# Designing a minibinder for dynein light chain

How does a small protein grip a surface made largely of β-strands? Exposed backbone groups need well-aligned hydrogen-bond partners, while the side chains around them must fit together without crowding. Here the target is dynein light chain from *Euplotes crassus*, and the binder has 65 residues.

Target sequence: MTKYSINIIDMDSDLQDKCKAIIIDAFDKHLDEKNIADDIRKKIQKEHEPSWNCIVGKHFGAHVVHQTNCYLFCSYGELSILLWKSG

Starting binder: MKYPISPDGPATVEVDKDGRHYLLAFANPKEMSREELRELIRSVAEDNGINLTESEIDEIVDALQ

Predicted starting complex, target first:
């Protein structure tokens, strides 16, 4: 889909591909930003160790502490997605 | 992490306060009014126990916009 683009990434390519698929699917299933973020977080945690965090919105801020190779800040249309694994 | 971060869309700011370092990430700060962004920064700081003055908040706004 042409709506997805990566802005900032510290993530290997296999995990990046999985996150992209999860994000696109979540936007396809849900309209509400909170439900989208929760769906993304739950799905990534099923395949990878917790504790993952996800924020979806047009405008937000967050204090970020992340593990190496576990950070993605991307866009889907007008919305931004911040996804990271805290240690 | 200190490497250049794309200015379009997401933005990050490093804040040094009370001997601590914080990395704050903001989605699309350039699309917000000054007042909206000021309130967002204030909210993030409050949620994380960062004691920012209004002057310091304005400095962060200037850095993000």
């Amino acid at each position: 889909m042409t709506k997805y683009s990566i802005n900032i990434i510290d993530m290997d390519s296999d995990l990046q591909d999985k996150c992209k698929a999860i994000i696109i699917d979540a936007f396809d299933k849900h309209l509400d930003e909170k439900n989208i973020a929760d769906d993304i977080r739950k799905k990534i945690q099923k395949e990878h160790e917790p504790s993952w965090n996800c924020i979806v919105g047009k405008h937000f801020g967050a204090h970020v502490v992340h593990q190496t190779n576990c950070y993605l800040f991307c866009s889907y249309g007008e919305l931004s997605i911040l996804l990271w694994k805290s240690g | 992490m200190k490497y250049p971060i794309s200015p379009d869309g997401p933005a990050t700011v490093e804040v040094d306060k009370d001997g601590r370092h914080y990395l704050l990430a903001f989605a699309n700060p350039k699309e917000m009014s000054r007042e909206e962004l000021r309130e967002l920064i204030r909210s993030v700081a409050e949620d994380n126990g960062i004691n920012l003055t209004e002057s310091e908040i304005d400095e962060i706004v200037d850095a993000l916009q």

All structures and outcomes below come from computational prediction, and real binding may differ. Each variant mutates the parent sequence, the best binder so far, and is compared with it. Mutations carry forward only where stated.

## 1. Asn28Ser

Q: The binder's loop residue Asn28 hydrogen-bonds to the target's Ser80 and Lys58 backbone. What does Asn28Ser do?

A: The variant ranks about level with the parent sequence. Its pose is uncertain, so whether the shorter serine keeps either bond is unknown.

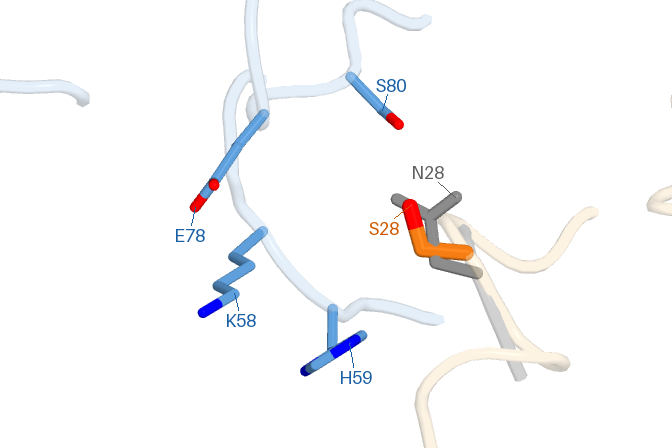
Asn28Ser near target Lys58 and Ser80, with the old side chain gray, the new one orange and target residues blue. Each close-up shows one of several predicted models, with close polar atoms joined by dashes; the discussion ignores those that don't recur across predictions.

## 2. Asn28Val

Q: How does Asn28Val fare in place of those same two bonds?

A: It is predicted to bind more weakly, again without a reliable pose. Valine lacks the polar group that asparagine and serine share, which may matter here.

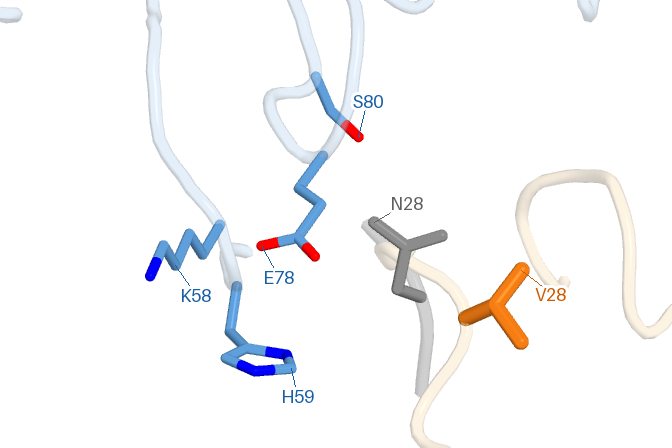
Asn28Val near target Lys58, His59 and Ser80.

## 3. Leu23Ile

Q: Leu23, in the binder's third strand, pairs its backbone with target Val64. What follows from Leu23Ile?

A: The ranking hardly moves. Isoleucine keeps the bond and adds packing against Val64, with no evident benefit.

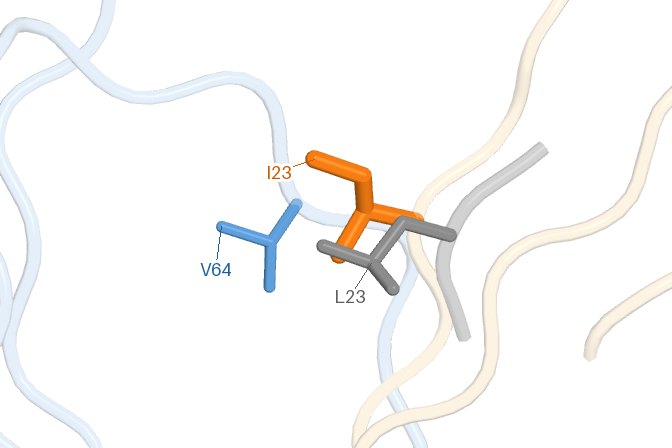
Leu23Ile beside target Val64.

## 4. Pro4Tyr

Q: Pro4, in the binder's first strand, has no lasting target contact. What does Pro4Tyr bring?

A: This variant is predicted to bind far more tightly and becomes the parent sequence. Tyr4 packs against target Ile8, and its backbone hydrogen-bonds to target Asn7. Binder Ser6 and Pro10 also gain bonds to Asn7, although the bonds from binder Leu23 to target Val64 and binder Asn28 to target Ser80 disappear. Replacing proline frees a backbone NH and relaxes the strand, which may let this region settle onto the target.

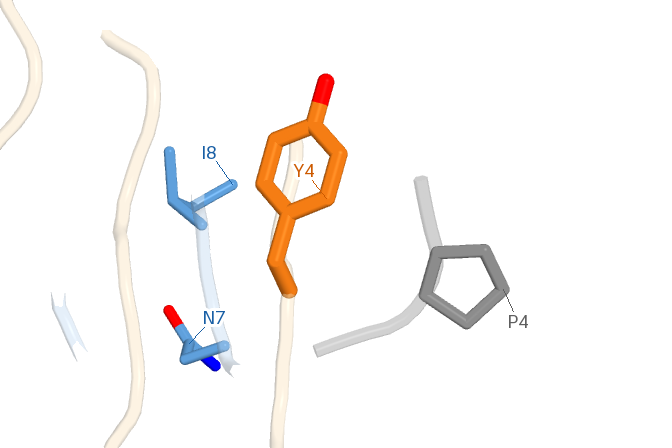
Pro4Tyr with target Asn7 and Ile8, the old binder overlaid on the new pose.

## 5. Ala11Tyr

Q: Ala11, in the binder's second strand, only grazes target Asn7 and Phe73. What happens with Ala11Tyr?

A: The variant scores far below the parent sequence, and no dependable pose emerges. There may be too little room for a ring.

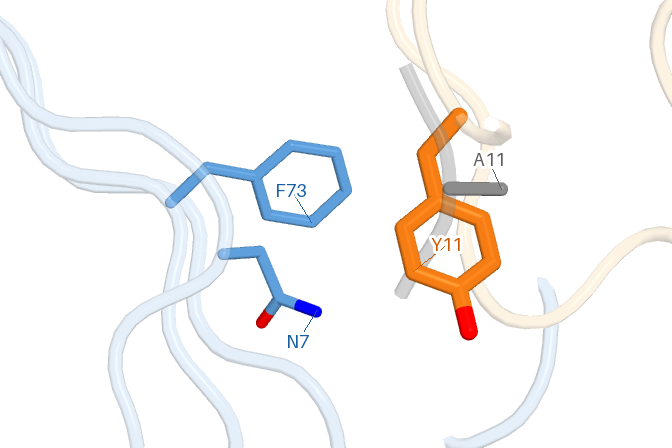
Ala11Tyr near target Asn7 and Phe73.

## 6. Glu31Lys

Q: The binder's loop residue Glu31 hydrogen-bonds to target His59 and rests against it. How does Glu31Lys compare?

A: It is predicted to bind much worse. Lysine merely brushes target His59 and Glu78. Losing the hydrogen-bond acceptor and placing a positive charge near target Lys58 could both contribute.

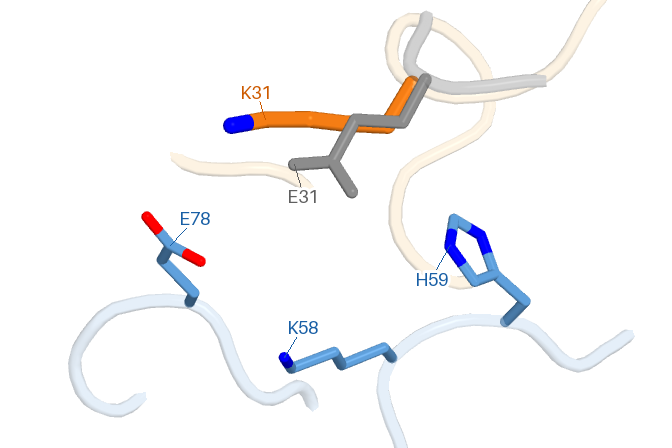
Glu31Lys near target Lys58, His59 and Glu78.

## 7. Leu24His

Q: Leu24, in the binder's third strand, lies against target His63. What is the effect of Leu24His?

A: The variant ranks far worse, with its placement unresolved. A polar ring may be a poor substitute for leucine's nonpolar surface.

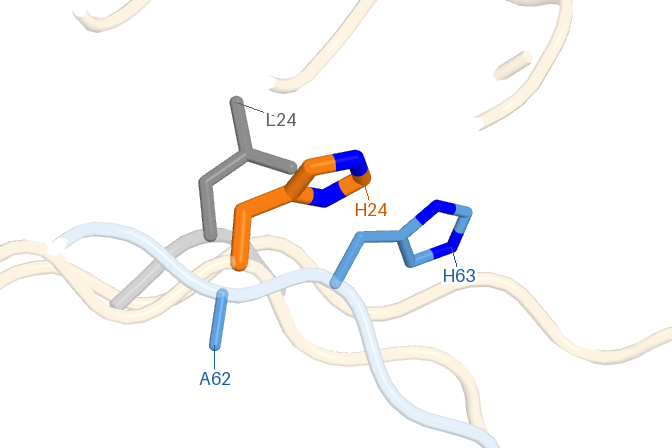
Leu24His beside target Ala62 and His63.

## 8. Tyr4Phe + Ala27Val

Q: Binder Tyr4 contacts target Asn7 and Ile8, while binder Ala27 touches target His59 and Phe60 and pairs with the Phe60 backbone. What does Tyr4Phe + Ala27Val do?

A: Predicted binding is much weaker. The binder shifts, Phe4 holds no stable contact, and binder Ser6 and Pro10 lose their bonds to Asn7. Val27 keeps its backbone bond but trades His59 for target Phe73. Either the added bulk or the missing hydroxyl could be responsible.

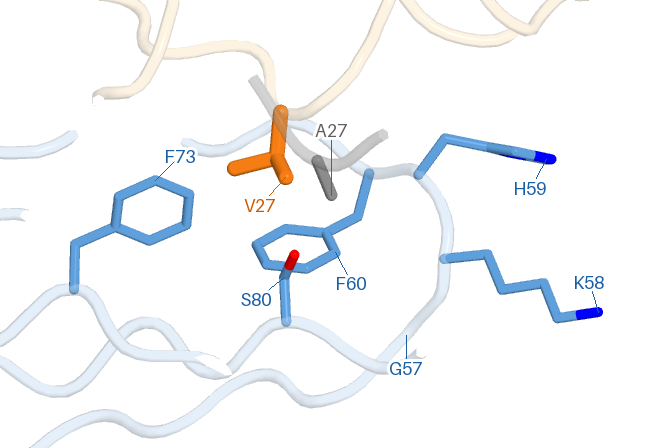
Ala27Val among target His59, Phe60 and Phe73.

## 9. Ala27Phe + Glu31Ser

Q: Binder Ala27 and Glu31 both touch target His59, and Ala27 also pairs with target Phe60. How does Ala27Phe + Glu31Ser fare?

A: It falls far below the parent sequence and yields no trustworthy pose. Phenylalanine may crowd the strand pairing, and serine may not reach His59, but the effects cannot be separated.

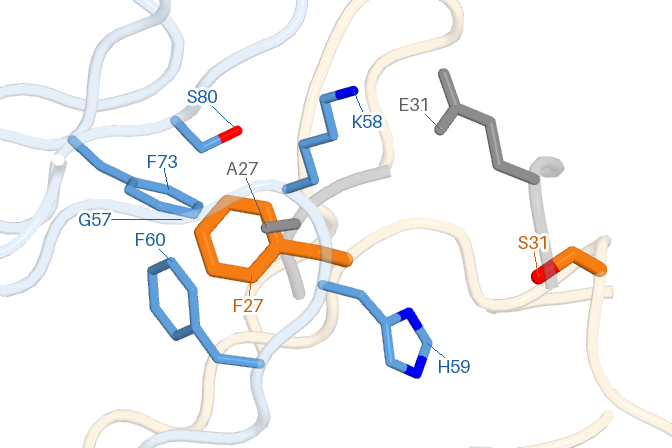
Ala27Phe + Glu31Ser near target Lys58, His59 and Phe60.

## 10. Asn48Ala

Q: Asn48, on the binder's first helix, hydrogen-bonds to target His63 and packs against it. What comes of Asn48Ala?

A: The variant is predicted to bind better and becomes the parent sequence. Alanine keeps the packing without the bond. Its preference for helices, or the lower cost of burying a methyl group, may outweigh that loss.

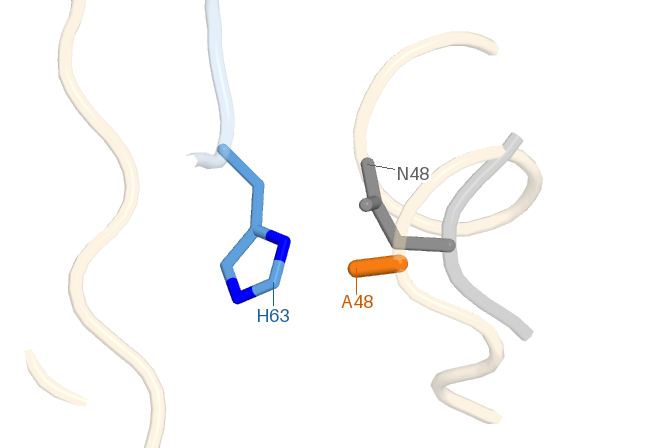
Asn48Ala beside target His63.

## 11. Asp8Glu + Asp47Gln

Q: The binder's loop residue Asp8 grazes target Gly77, and its helix residue Asp47 has no consistent contact. What does Asp8Glu + Asp47Gln change?

A: The pair ranks better, and both mutations enter the parent sequence. Glu8 hydrogen-bonds to target Ser5 and packs against it, while Gln47 skims target His63. Glutamate's extra reach plausibly helps, though neither mutation is tested alone.

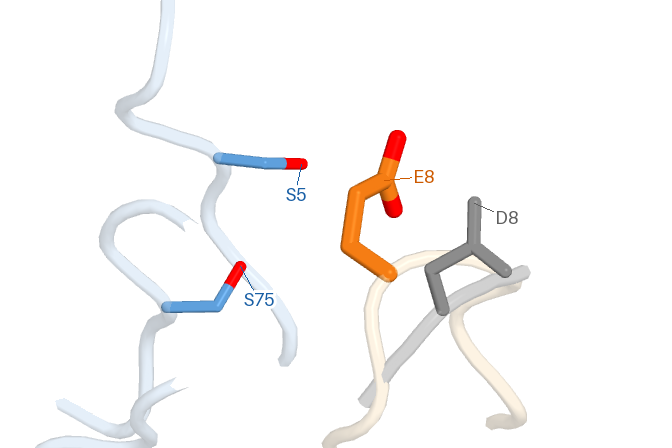
Asp8Glu near target Ser5 and Ser75.

## 12. Phe26Tyr

Q: Phe26, in the binder's third strand, covers target Gly61. What does the added hydroxyl of Phe26Tyr do?

A: The variant is predicted to bind far more weakly. Tyrosine still covers Gly61, so the contacts offer little explanation. The hydroxyl might be buried without a partner.

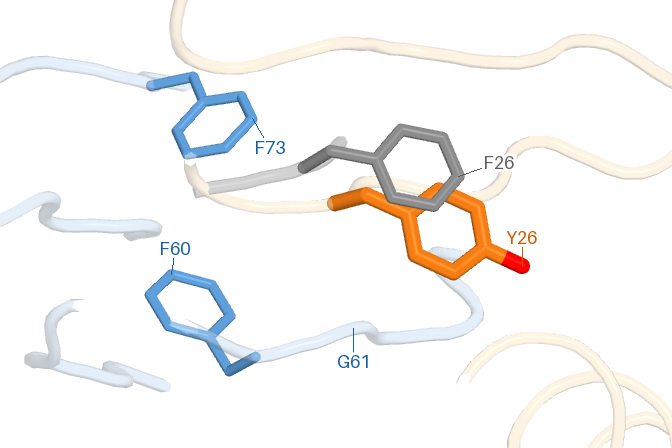
Phe26Tyr near target Phe60, Gly61 and Phe73.

## 13. Pro10Leu + Leu40Gln

Q: Binder Pro10 bonds through its backbone to target Asn7 and packs on Asn7, Phe73, Cys74 and Ser75. The binder's helix residue Leu40 touches target Gly61. What about Pro10Leu + Leu40Gln?

A: This pair ranks much worse. Leu10 only brushes the target's Ser75 to Ser80 stretch, Gln40 moves to target His59, and binder Tyr4 and Thr12 lose their bonds to Asn7. Losing proline's compact fit or making the helix face polar could each be costly.

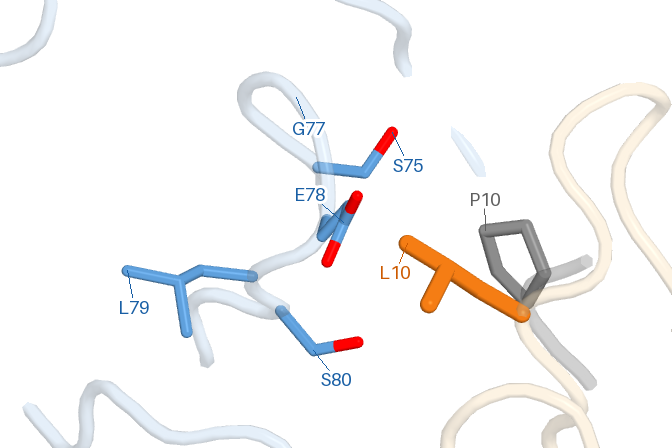
Pro10Leu near target Ser75, Gly77, Glu78 and Ser80, the old binder overlaid on the new pose.

## 14. Glu8Met

Q: Binder Glu8 bonds to and rests on target Ser5. How does Glu8Met perform?

A: It scores far below the parent sequence. Methionine finds no lasting contact, and binder Tyr4, Ser6 and Pro10 lose their bonds to target Asn7. The carboxylate may help hold this region in place.

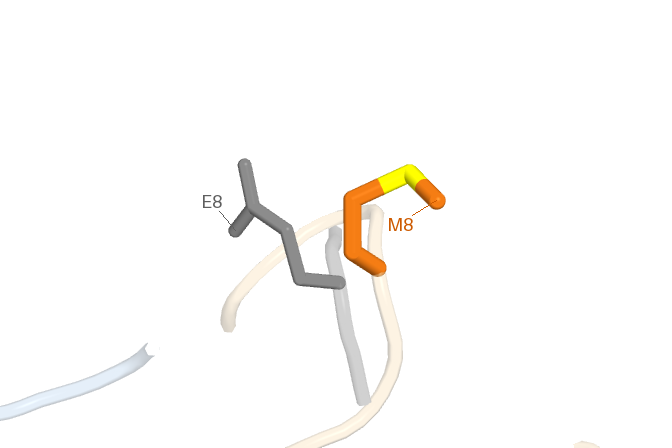
Glu8Met, with the old binder overlaid on the new pose and no target residue close enough to draw.

## 15. Ala11Val + Ala25Val

Q: Binder Ala11 lightly touches target Asn7 and Phe73. Binder Ala25 pairs with the target's Ala62 backbone and packs on Phe73 and Leu82. What results from Ala11Val + Ala25Val?

A: Much weaker binding is predicted. Val25 keeps its contacts and adds target Val64, but Val11 makes no regular contact, and binder Tyr4 and Ser6 lose their hold on Asn7. Extra bulk at either position may displace the first strand.

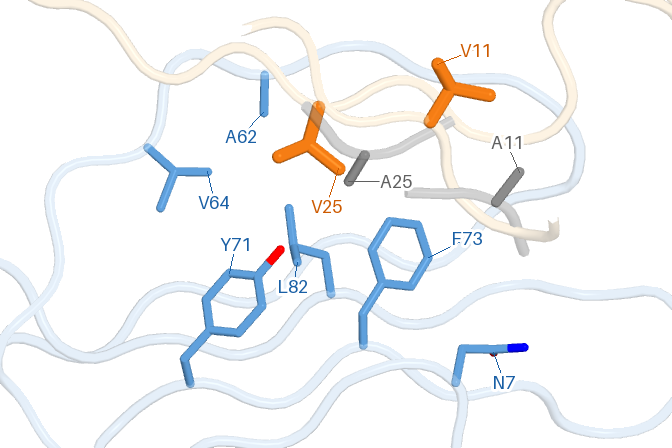
Ala11Val + Ala25Val among target Asn7, Ala62, Val64, Phe73 and Leu82.

## 16. Glu8Lys

Q: With binder Glu8 bonded to target Ser5, what does the charge reversal Glu8Lys do?

A: The variant ranks far worse. Lysine just grazes target Asn7, and binder Tyr4 and Thr12 lose their bonds to that residue. As with methionine, a long side chain seems insufficient without the carboxylate.

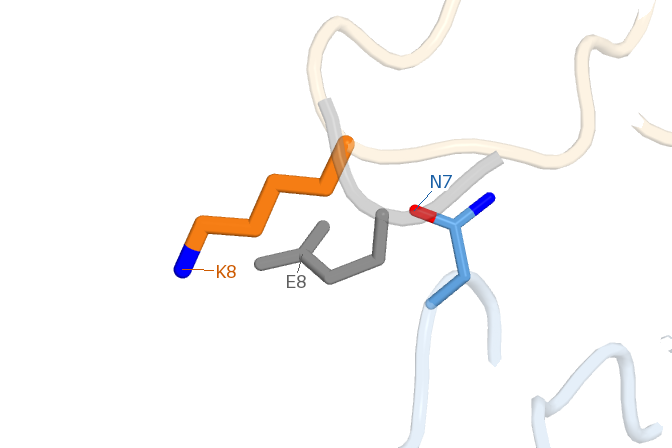
Glu8Lys near target Asn7, the old binder overlaid on the new pose.

## 17. Thr12Val

Q: Thr12, in the binder's second strand, hydrogen-bonds to target Asn7 and touches target Ile8. How does Thr12Val compare?

A: It is predicted to bind much worse. Valine packs on target Ile8 and Phe73, but the Asn7 bond goes, as does the bond from binder Glu8 to target Ser5. Since the two side chains have similar shapes, the hydroxyl probably matters.

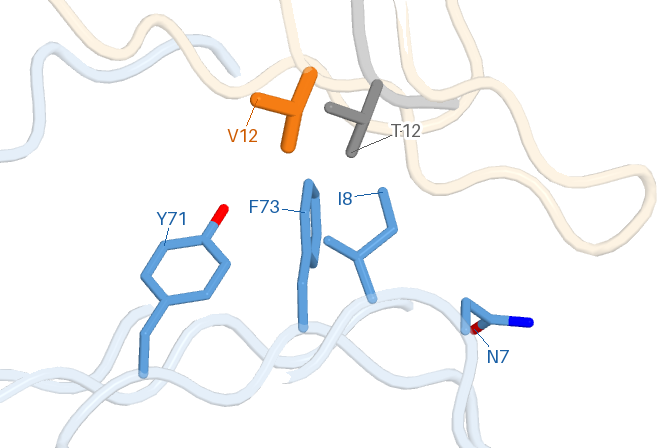
Thr12Val among target Asn7, Ile8 and Phe73.

## 18. Tyr4Phe + Tyr22Arg

Q: Binder Tyr4 contacts target Asn7 and Ile8, and binder Tyr22, in the third strand, leans on target His63. What does Tyr4Phe + Tyr22Arg do?

A: The variant scores far below the parent sequence. The binder shifts, bringing Arg22 onto target Val65 and binder His21 against target His66, while Phe4 disengages and binder Ser6 and Glu8 lose their bonds. Both Phe4 variants shift and fare badly, which casts suspicion on that mutation without isolating it.

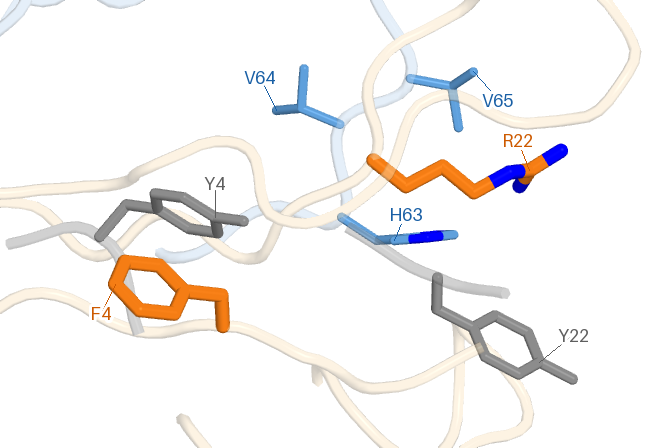
Tyr4Phe + Tyr22Arg, with target His63, Val64 and Val65 drawn and the old binder overlaid on the new pose.

## The resulting design

The best design carries Pro4Tyr + Asp8Glu + Asp47Gln + Asn48Ala. It ranks far above the starting binder, and its interface is predicted with confidence.

Final binder: MKYYISPEGPATVEVDKDGRHYLLAFANPKEMSREELRELIRSVAEQAGINLTESEIDEIVDALQ

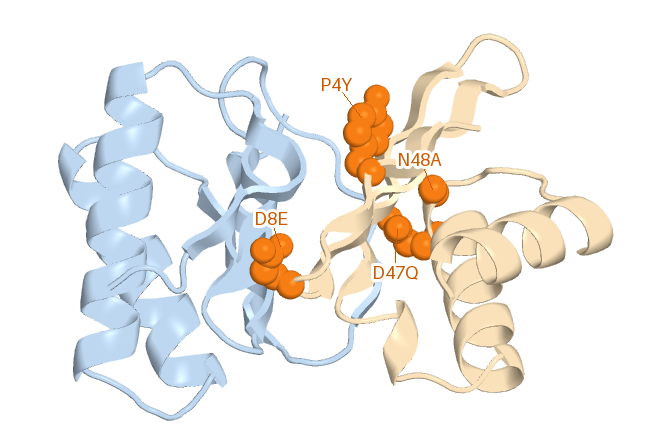
The final complex, with the target pale blue, the binder pale orange and side chains that differ from the start as orange spheres.

## What this target wants

Around target Ser5, Asn7 and Ile8, the predictions favor a hydrogen-bond network from binder Tyr4, Ser6, Glu8, Pro10 and Thr12. They support tyrosine over proline at 4, glutamate at 8, a hydroxyl at 12 and a small residue at 11.

Along target His59 to His63, they favor backbone pairing through binder Ala25 and Ala27, flanked by nonpolar Leu24 and Phe26. Small side chains at 25 and 27 look safest, although larger ones appear only in double mutations. In the binder's loop, a polar residue at 28 and glutamate at 31, facing target His59, are preferred. Binder Tyr22, Leu40, Val44 and Ala48 complete the packing over target Gly61 to His63, with alanine favored over asparagine at 48.

The predictions argue against lysine at binder positions 8 and 31, methionine at 8, tyrosine at 11 or 26, histidine at 24, and valine at 12 or 28. They also caution against gaining contacts near target Val64 at the expense of the Asn7 network.